# Side-chain swaps in an antibody Fv designed against glycine dehydrogenase

The target, from Enterobacterales glycine dehydrogenase: MNNSAVQKPVSDAEIDALAEQVKKQIDQLFAAEAIHANAVQQQMLASHVRAMALRSLTGEPLPEVEAELFEDISPESMRLAQQVVDLFGNLPREETWLLSVHFEVAKSN

The starting Fv, with heavy (HC) and light (LC) chains each numbered sequentially: VH: QVQLVQSGAEVKKPGASVKVSCKASGYTFQAAKINWVRQAPGQGLEWMGWISPITGKTDYAQKVQGRVTMTADTSTSTAYMDLRSLRSDDTAVYYCARFDYLQPRTPFAVWGQGTTVTVSS VL: DIVMTQTPLSLSVTPGQPASISCKSSQSLNDGSGFIPLYWYLQKPGQPPQLLIYEASNRFSGVPDRFSGSGSGTDFTLKISRVEAEDVGIYYCMQTRKRPYTFGQGTKVEIK

A model of the two together, with the target as the first chain:
């Protein structure tokens, strides 16, 4: 039985703060790996990271997805994405799959 | 709005090749695999394979393996399907369809309008 | 390959009456995770296919609530509670559990 409890109150400020913190870590990681995301890719990545922060802070689940779709994503993008997902401490492996797409797209510049 | 716009109809003789284009707009082209699906007259849908524009990887259905090449040009946001050594049973409407890595729950929510390829002597 | 078998292959329906389409897969589409990669598409005359139902039972955006999907394992059903003229076309189920992705043979729905 799940608790069915009302989501704990989490402010937009808390979500934004966590998202910004993680995005800074991604920026450092990209610099270290010589990955150069363009402005559109940065906007999409920032939006995605905010959604991750929301899920991390509220416990809202990520819908299930099939691993087969992501089979062709490079091991390097998966590894880098896992490092970032681990910063949250409480997100499922499927978050790594989704984030890795953003990293793969940025690497292809 | 997301769109896939395909090249026009083709008439070919057996043994020739055809190259169908699929131009994407309204989304990040690299973030989705482009799948090719064909439909022979009065028949059902048959998956032919996919191309991933960001990884360059392809996978082809066994029936067309060795005769098909799928490519993508990220600079023009266009995917291509090249089918060689055409036979009369390759006569079909060829569709491109999107399977977006970032919308993984809804495969083939977006299709091109279709390209009719007729193979006859 | 996973073979998808649809029945019936053709339906002729009086407007306002229900329709039901069966799709059976040759292998289970479940993997124990609760995820079911089973989809329904409608191809209206002269058009490309359009997505109706994803993950066996979820209506895609803009799809009327007279459409419903159900099933798991190997047995899936699409129901139209009251068929309307705009529902005419060929209905396909499709799976993405394993490549090659495969479609059912199609079920043609007509108004009589």
């Amino acid at each position: 039985m799940n608790n069915s409890a009302v989501q704990k109150p989490v402010s937009d400020a808390e979500i934004d703060a966590l998202a910004e913190q993680v995005k800074k870590q991604i920026d450092q990681l990209f610099a270290a790996e010589a990955i150069h995301a363009n402005a559109v890719q940065q906007q999409m990545l920032a939006s995605h990271v905010r959604a991750m922060a929301l899920r991390s802070l509220t416990g809202e689940p990520l819908p299930e997805v099939e691993a087969e779709l992501f089979e062709d994503i490079s091991p390097e993008s998966m590894r880098l994405a896992q490092q970032v997902v681990d910063l949250f401490g409480n997100l499922p492996r499927e978050e790594t799959w989704l984030l890795s797409v953003h990293f793969e797209v940025a690497k292809s510049n | 709005q997301v769109q896939l716009v395909q090249s026009g109809a083709e008439v070919k003789k057996p043994g020739a090749s055809v190259k169908v284009s699929c131009k994407a707009s309204g989304y990040t082209f690299q973030a989705a695999k482009i799948n090719w699906v064909r439909q022979a007259p009065g028949q059902g849908l048959e998956w032919m394979g996919w191309i991933s524009p960001i990884t360059g990887k392809t996978d082809y259905a066994q029936k067309v393996q060795g005769r098909v090449t799928m490519t993508a040009d990220t600079s023009t946001s266009t995917a291509y399907m090249d089918l060689r050594s055409l036979r009369s049973d390759d006569t079909a409407v060829y569709y491109c369809a999107r399977f977006d890595y970032l919308q993984p729950r809804t495969p083939f929510a977006v299709w091109g309008q279709g390209t009719t390829v007729t193979v006859s002597s | 390959d996973i073979v998808m078998t649809q029945t019936p292959l053709s339906l002729s329906v009086t407007p306002g009456q229900p329709a039901s389409i069966s799709c059976k897969s040759s292998q289970s589409l479940n993997d124990g995770s609760g995820f079911i990669p089973l989809y329904w598409y409608l191809q209206k005359p002269g058009q490309p296919p359009q997505l109706l139902i994803y993950e066996a039972s979820n209506r895609f955006s803009g799809v009327p609530d007279r459409f419903s999907g159900s099933g798991s394992g190997t047995d899936f059903t699409l129901k139209i509670s009251r068929v309307e003229a705009e529902d005419v076309g060929i209905y396909y189920c499709m799976q993405t559990r394993k490549r090659p992705y495969t479609f059912g043979q199609g079920t043609k729905v007509e108004i009589k």

All structures and outcomes described here are computed predictions, and none has been checked by experiment.

1. With LC S33→G, predicted binding is about unchanged from the starting design. Serine and glycine alike only graze target E64, so there appears to be little to lose. The swap is not kept.

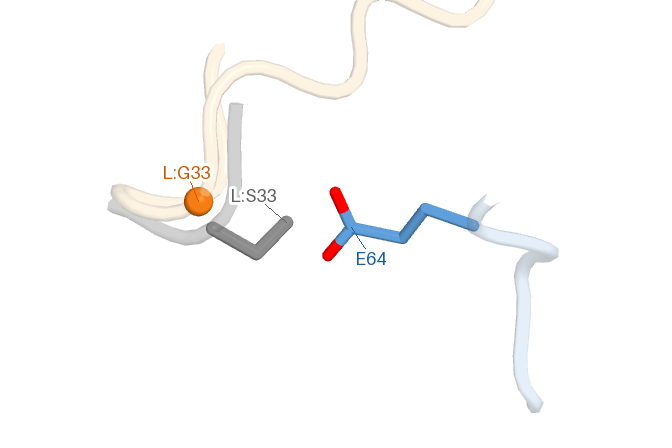
LC S33→G beside target E64, with the old side chain in gray, the new in orange and the target in blue. Each close-up shows one of several predicted models, with close polar atoms joined by dashes; only those that persist from model to model count as bonds in the text.

2. The mutant combining HC K33→H, K57→N and R105→W is predicted to be far less able to bind. Beforehand, HC K33 forms a salt bridge with target D72 and a hydrogen bond to the L69 backbone, HC K57 rests against D72, and HC R105 against target P63. The mutant cannot be placed reliably, so no single swap can be blamed, and all are dropped.

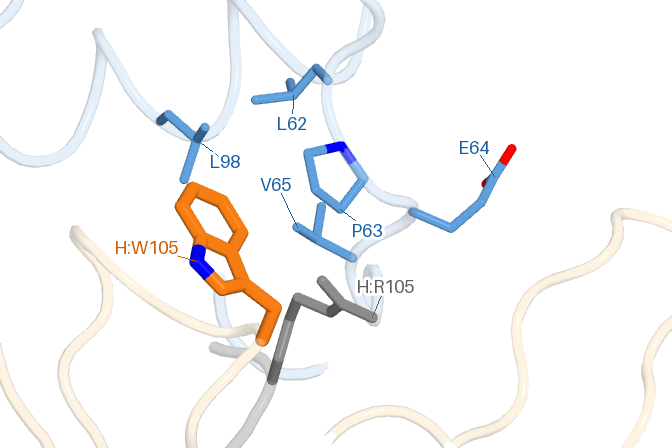
HC R105→W with target L62, P63, E64, V65 and L98.

3. Should HC T55→V and LC Y101→W be adopted, the target is expected to be held far more weakly. The original residues hydrogen-bond to target D72 and E68, respectively, and both replacements lack a hydroxyl. That loss is a plausible cause, although no dependable pose confirms it. Neither swap is retained.

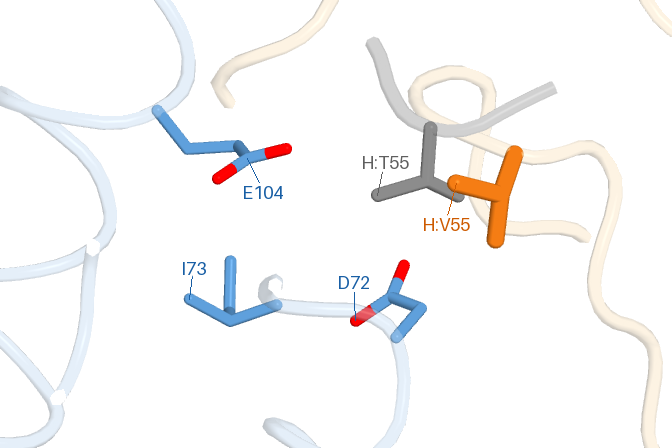
HC T55→V with target D72, I73 and E104.

4. For HC K33→Y with LC R97→K, the prediction is greatly weakened binding. Tyrosine cannot reproduce the salt bridge from HC K33 to target D72, whereas lysine keeps the charge that pairs LC R97 with target E66. Chemistry thus points toward the HC swap, but the pose is uncertain and the effects are not separated. Both are discarded.

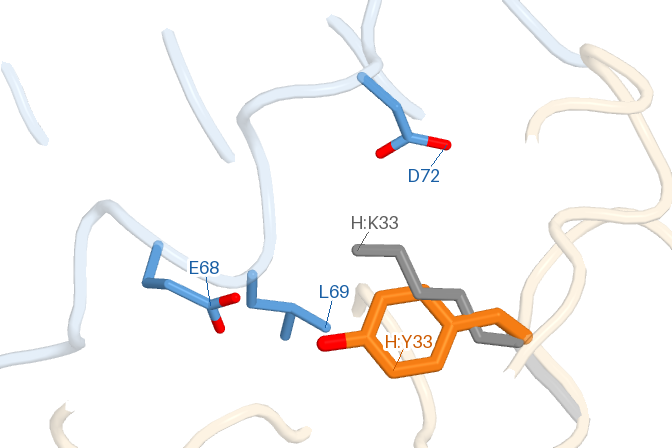
HC K33→Y, laid onto the earlier design's pose, with target E68, L69 and D72.

5. The HC Y101→V mutant is modelled as far less able to bind. The tyrosine in CDR-H3 lies against target L69, F70, D72, I73 and V101 and hydrogen-bonds to D72. Valine reaches only F70, and HC W50, T55 and K57 also lose contacts. The large ring seems both to cover this mostly hydrophobic patch and to seat the neighboring loop, and it stays.

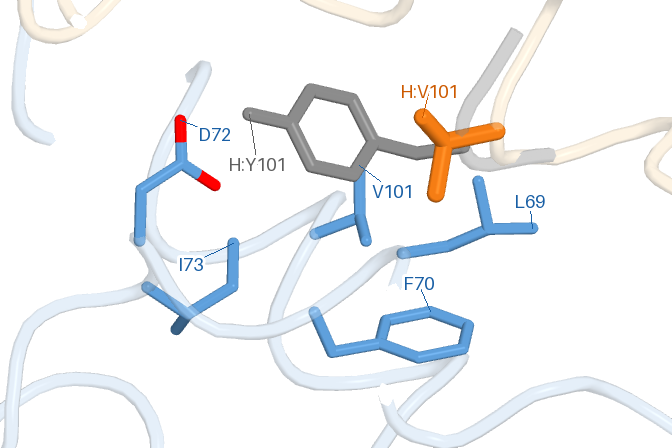
HC Y101→V with target L69, F70, D72, I73 and V101.

6. If HC S52→T is adopted, the predicted hold on the target is far weaker. Threonine keeps the hydrogen bond to target D72 and adds contact there. However, HC K33 loses its bond to the target L69 backbone, HC W50 leaves D72, and HC I54 leaves target V105. The extra methyl probably crowds a closely fitted site, and serine is retained.

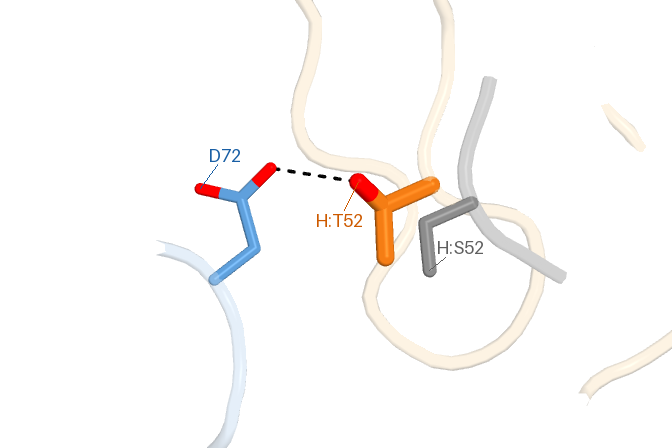
HC S52→T beside target D72.

7. With HC Q30→L, predicted binding improves on the starting design. Both residues touch target V105, but leucine is presumably the better partner for that nonpolar helical side chain. HC Y27 also gains contact with target Q41 and M44 and a hydrogen bond to H102, while HC P104 and LC F35 lose their packing against target F70 and E64, respectively. This becomes the best design so far.

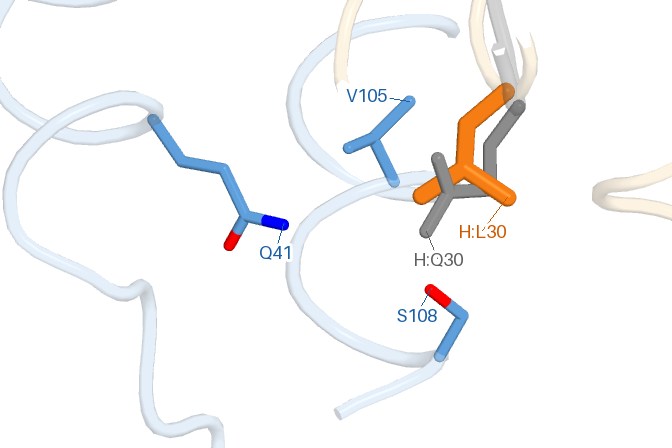
HC Q30→L with target Q41, V105 and S108.

8. The mutant carrying HC T55→P and R105→D is expected to be less able to bind than the best design so far. Proline gives up threonine's hydrogen bond to target D72 and its packing on I73 and E104, while aspartate only skims target P63 and E64. HC K33 and Y101 lose hydrogen bonds too, which a new salt bridge from HC K57 to D72 apparently cannot offset. The pair is dropped.

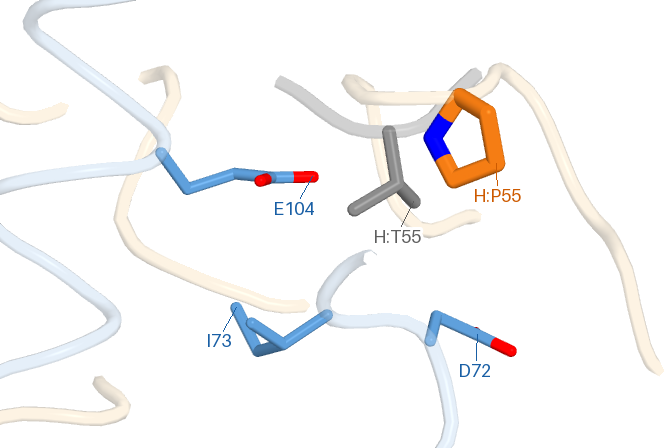
HC T55→P with target D72, I73 and E104.

9. Should HC F99→R and LC F35→L be adopted, the target is predicted to be held more tightly. Arginine preserves the contact with target L69 and adds salt bridges to E66 and E68, while leucine extends packing from E66 to E64 and V65. LC Y39 and T96 gain hydrogen bonds to E66 as LC R97 loses its salt bridge there. A positive charge plausibly suits this acidic stretch, though neither swap is tested alone. Both are carried forward.

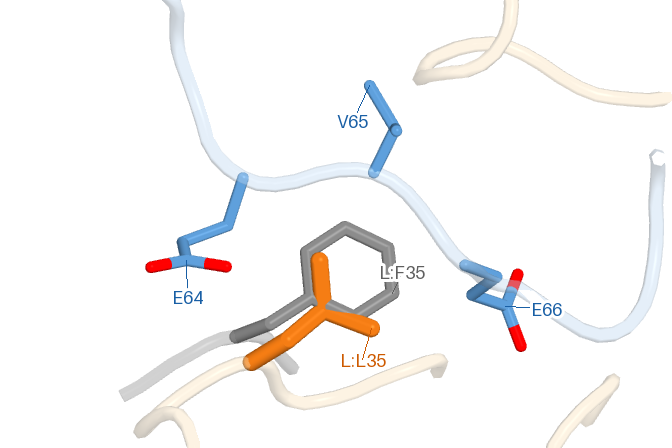
LC F35→L with target E64, V65 and E66.

10. For LC L35→R, computed binding is weaker than in the best design so far. Arginine still lies along target E64, V65 and E66 and adds a salt bridge to E66, but LC Y39 loses its bond to E66 and LC Y101 its packing on target E68. The new charge may disturb a glutamate that already has partners. Leucine stays.

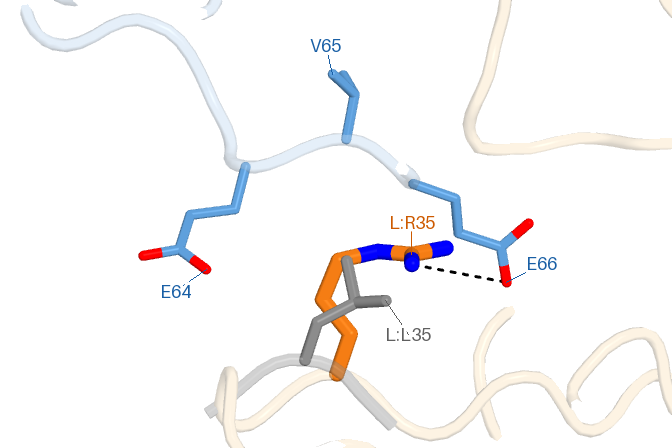
LC L35→R with target E64, V65 and E66.

11. The HC R105→Y mutant is predicted to be about as able to bind as the best design so far. Arginine rests on target P63, whereas tyrosine also hydrogen-bonds to its backbone and reaches E64 and V65. The contacts do not explain why these additions bring no benefit, and the swap is not kept.

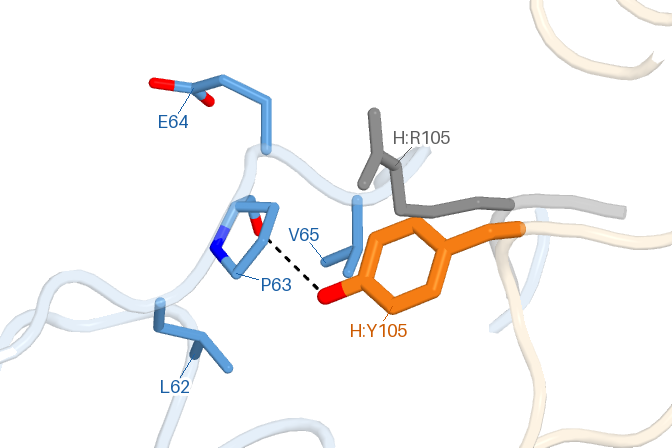
HC R105→Y with target L62, P63, E64 and V65.

12. If HC S52→R, HC D100→M and LC Y101→D are adopted, a far weaker hold is expected. HC S52 and LC Y101 hydrogen-bond to target D72 and E68, respectively, while HC D100 scarcely meets target L69. The mutant has no reliable pose, so crowding by arginine and repulsion between aspartate and E68 remain conjectures. None is retained.

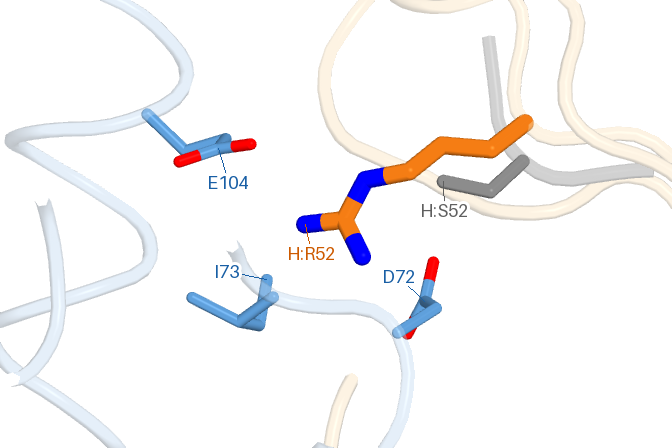
HC S52→R, laid onto the earlier design's pose, with target D72, I73 and E104.

13. With LC A56→V, predicted binding is essentially unchanged. Neither residue makes lasting contact with the target from this CDR-L2 position. LC Y39 loses its hydrogen bond to target E66, apparently at little cost. Alanine remains.

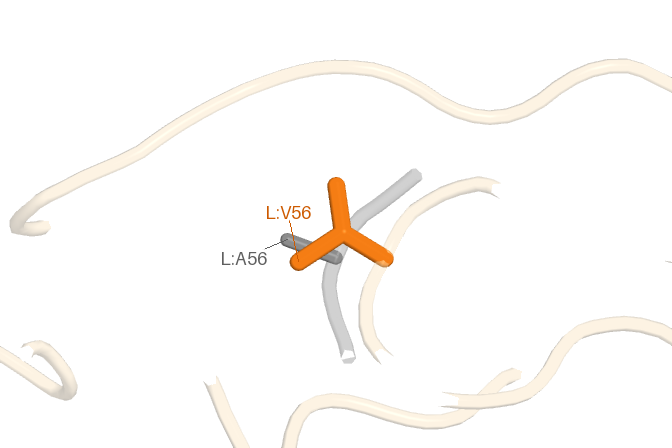
LC A56→V, with no target residue near enough to be drawn.

14. The mutant pairing HC Y101→F with LC Y101→I is modelled as far less able to bind. Phenylalanine keeps contact with target L69, F70 and V101 but loses I73 and D72, including the hydrogen bond. Isoleucine loses hold of target E68, and HC W50 and T55 shed contacts as well. Either tyrosine hydroxyl, or both, may matter, and both tyrosines are kept.

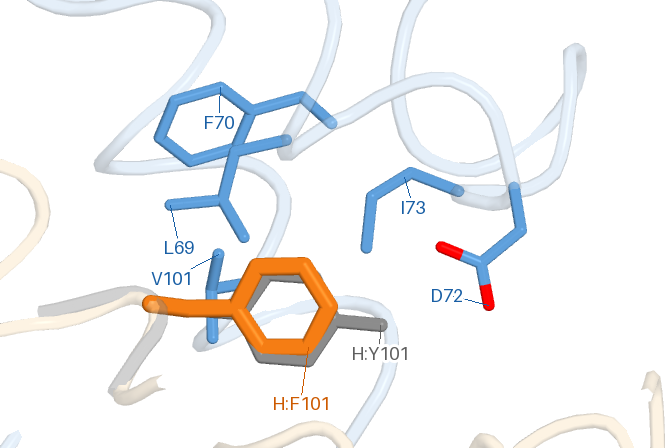
HC Y101→F with target L69, F70, D72, I73 and V101.

15. Should HC K57→S, LC D31→Q and LC G34→S be adopted, the target is expected to be held more tightly. LC S34 and its neighbor LC S33 now form backbone and side-chain hydrogen bonds with target E64. LC Q31 only brushes E64 and E66, but removes a negative charge near them. HC S57 touches target D72 as lysine did, although HC W50 loses that contact. The bonds to E64 are a likely source of the gain, but no swap is isolated, and all are carried forward.

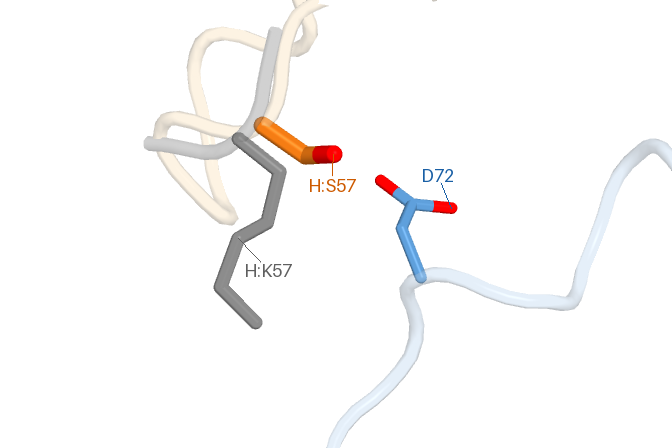
HC K57→S beside target D72.

16. For HC L30→M, T55→V and L102→I together, predicted binding falls far below the best design so far. Methionine still meets target V105, but valine loses the hydrogen bond to target D72 and contact with I73, and isoleucine keeps target H102 while losing V101. A new bond from HC S57 to D72 seems not to compensate. The swaps are discarded.

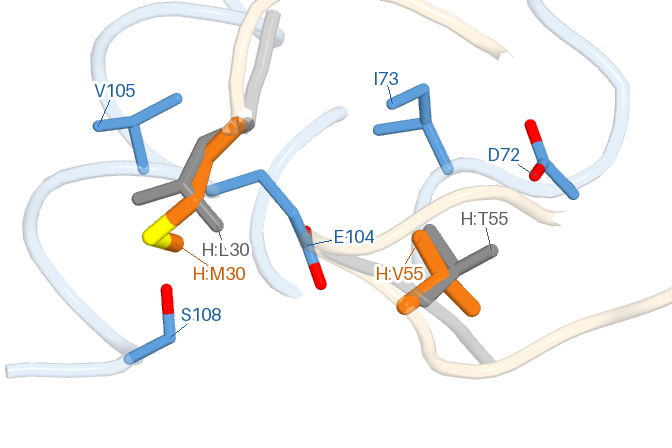
HC T55→V and L30→M with target D72, I73, E104, V105 and S108.

17. The mutant with HC Y27→F, T55→H and P104→L is predicted to be far less able to bind. Phenylalanine loses target M44, and histidine bonds to the target D72 backbone and E104 but leaves I73. Leucine touches target V65 and L98 as proline did. HC R99 also loses its salt bridge to target E68, and HC Y101 its contact with F70, suggesting a shift in CDR-H3. None of the swaps is kept.

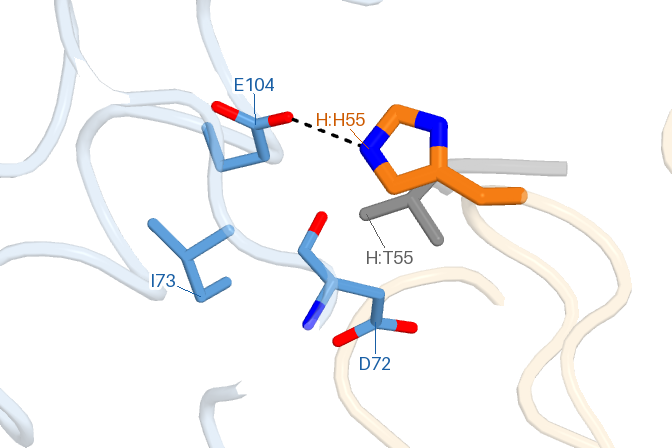
HC T55→H with target D72, I73 and E104.

The best design overall is mutant 15, carrying HC Q30→L, K57→S and F99→R with LC D31→Q, G34→S and F35→L. Its interface is confidently modelled, and it is predicted to bind far better than the starting design.

Its sequence is: VH: QVQLVQSGAEVKKPGASVKVSCKASGYTFLAAKINWVRQAPGQGLEWMGWISPITGSTDYAQKVQGRVTMTADTSTSTAYMDLRSLRSDDTAVYYCARRDYLQPRTPFAVWGQGTTVTVSS VL: DIVMTQTPLSLSVTPGQPASISCKSSQSLNQGSSLIPLYWYLQKPGQPPQLLIYEASNRFSGVPDRFSGSGSGTDFTLKISRVEAEDVGIYYCMQTRKRPYTFGQGTKVEIK

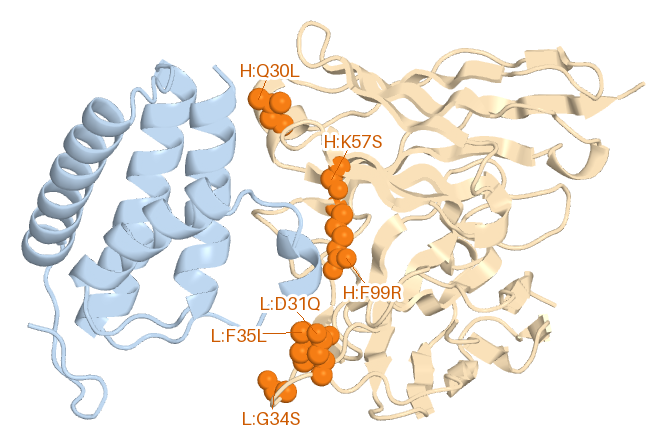
The final complex, with the target in pale blue, the binder in pale orange and side chains that differ from the start as orange spheres.

The predictions favor a binder that surrounds target D72 with closely fitted polar groups: lysine at HC 33, serine at HC 52, threonine at HC 55 and tyrosine at HC 101, whose ring also covers target L69, F70, I73 and V101. Single swaps support HC S52 and Y101 directly, whereas the case for HC K33 and T55 rests on combined mutants. Nonpolar side chains suit the adjoining helix, with HC L30 on target V105 and HC L102 on target V101 and H102.

Along the target's acidic stretch, the favored arrangement has HC R99 bridging E66 and E68, LC Y101 bonding to E68, LC S33 and S34 bonding to E64, and LC L35 lying over E64 to E66. The predictions argue against adding bulk at HC 52, shrinking HC Y101, or removing the hydroxyls and positive charge around target D72 and E68. Extra contacts alone are not enough: arginine at LC 35 weakens predicted binding despite its salt bridge, and tyrosine at HC 105 leaves it about the same.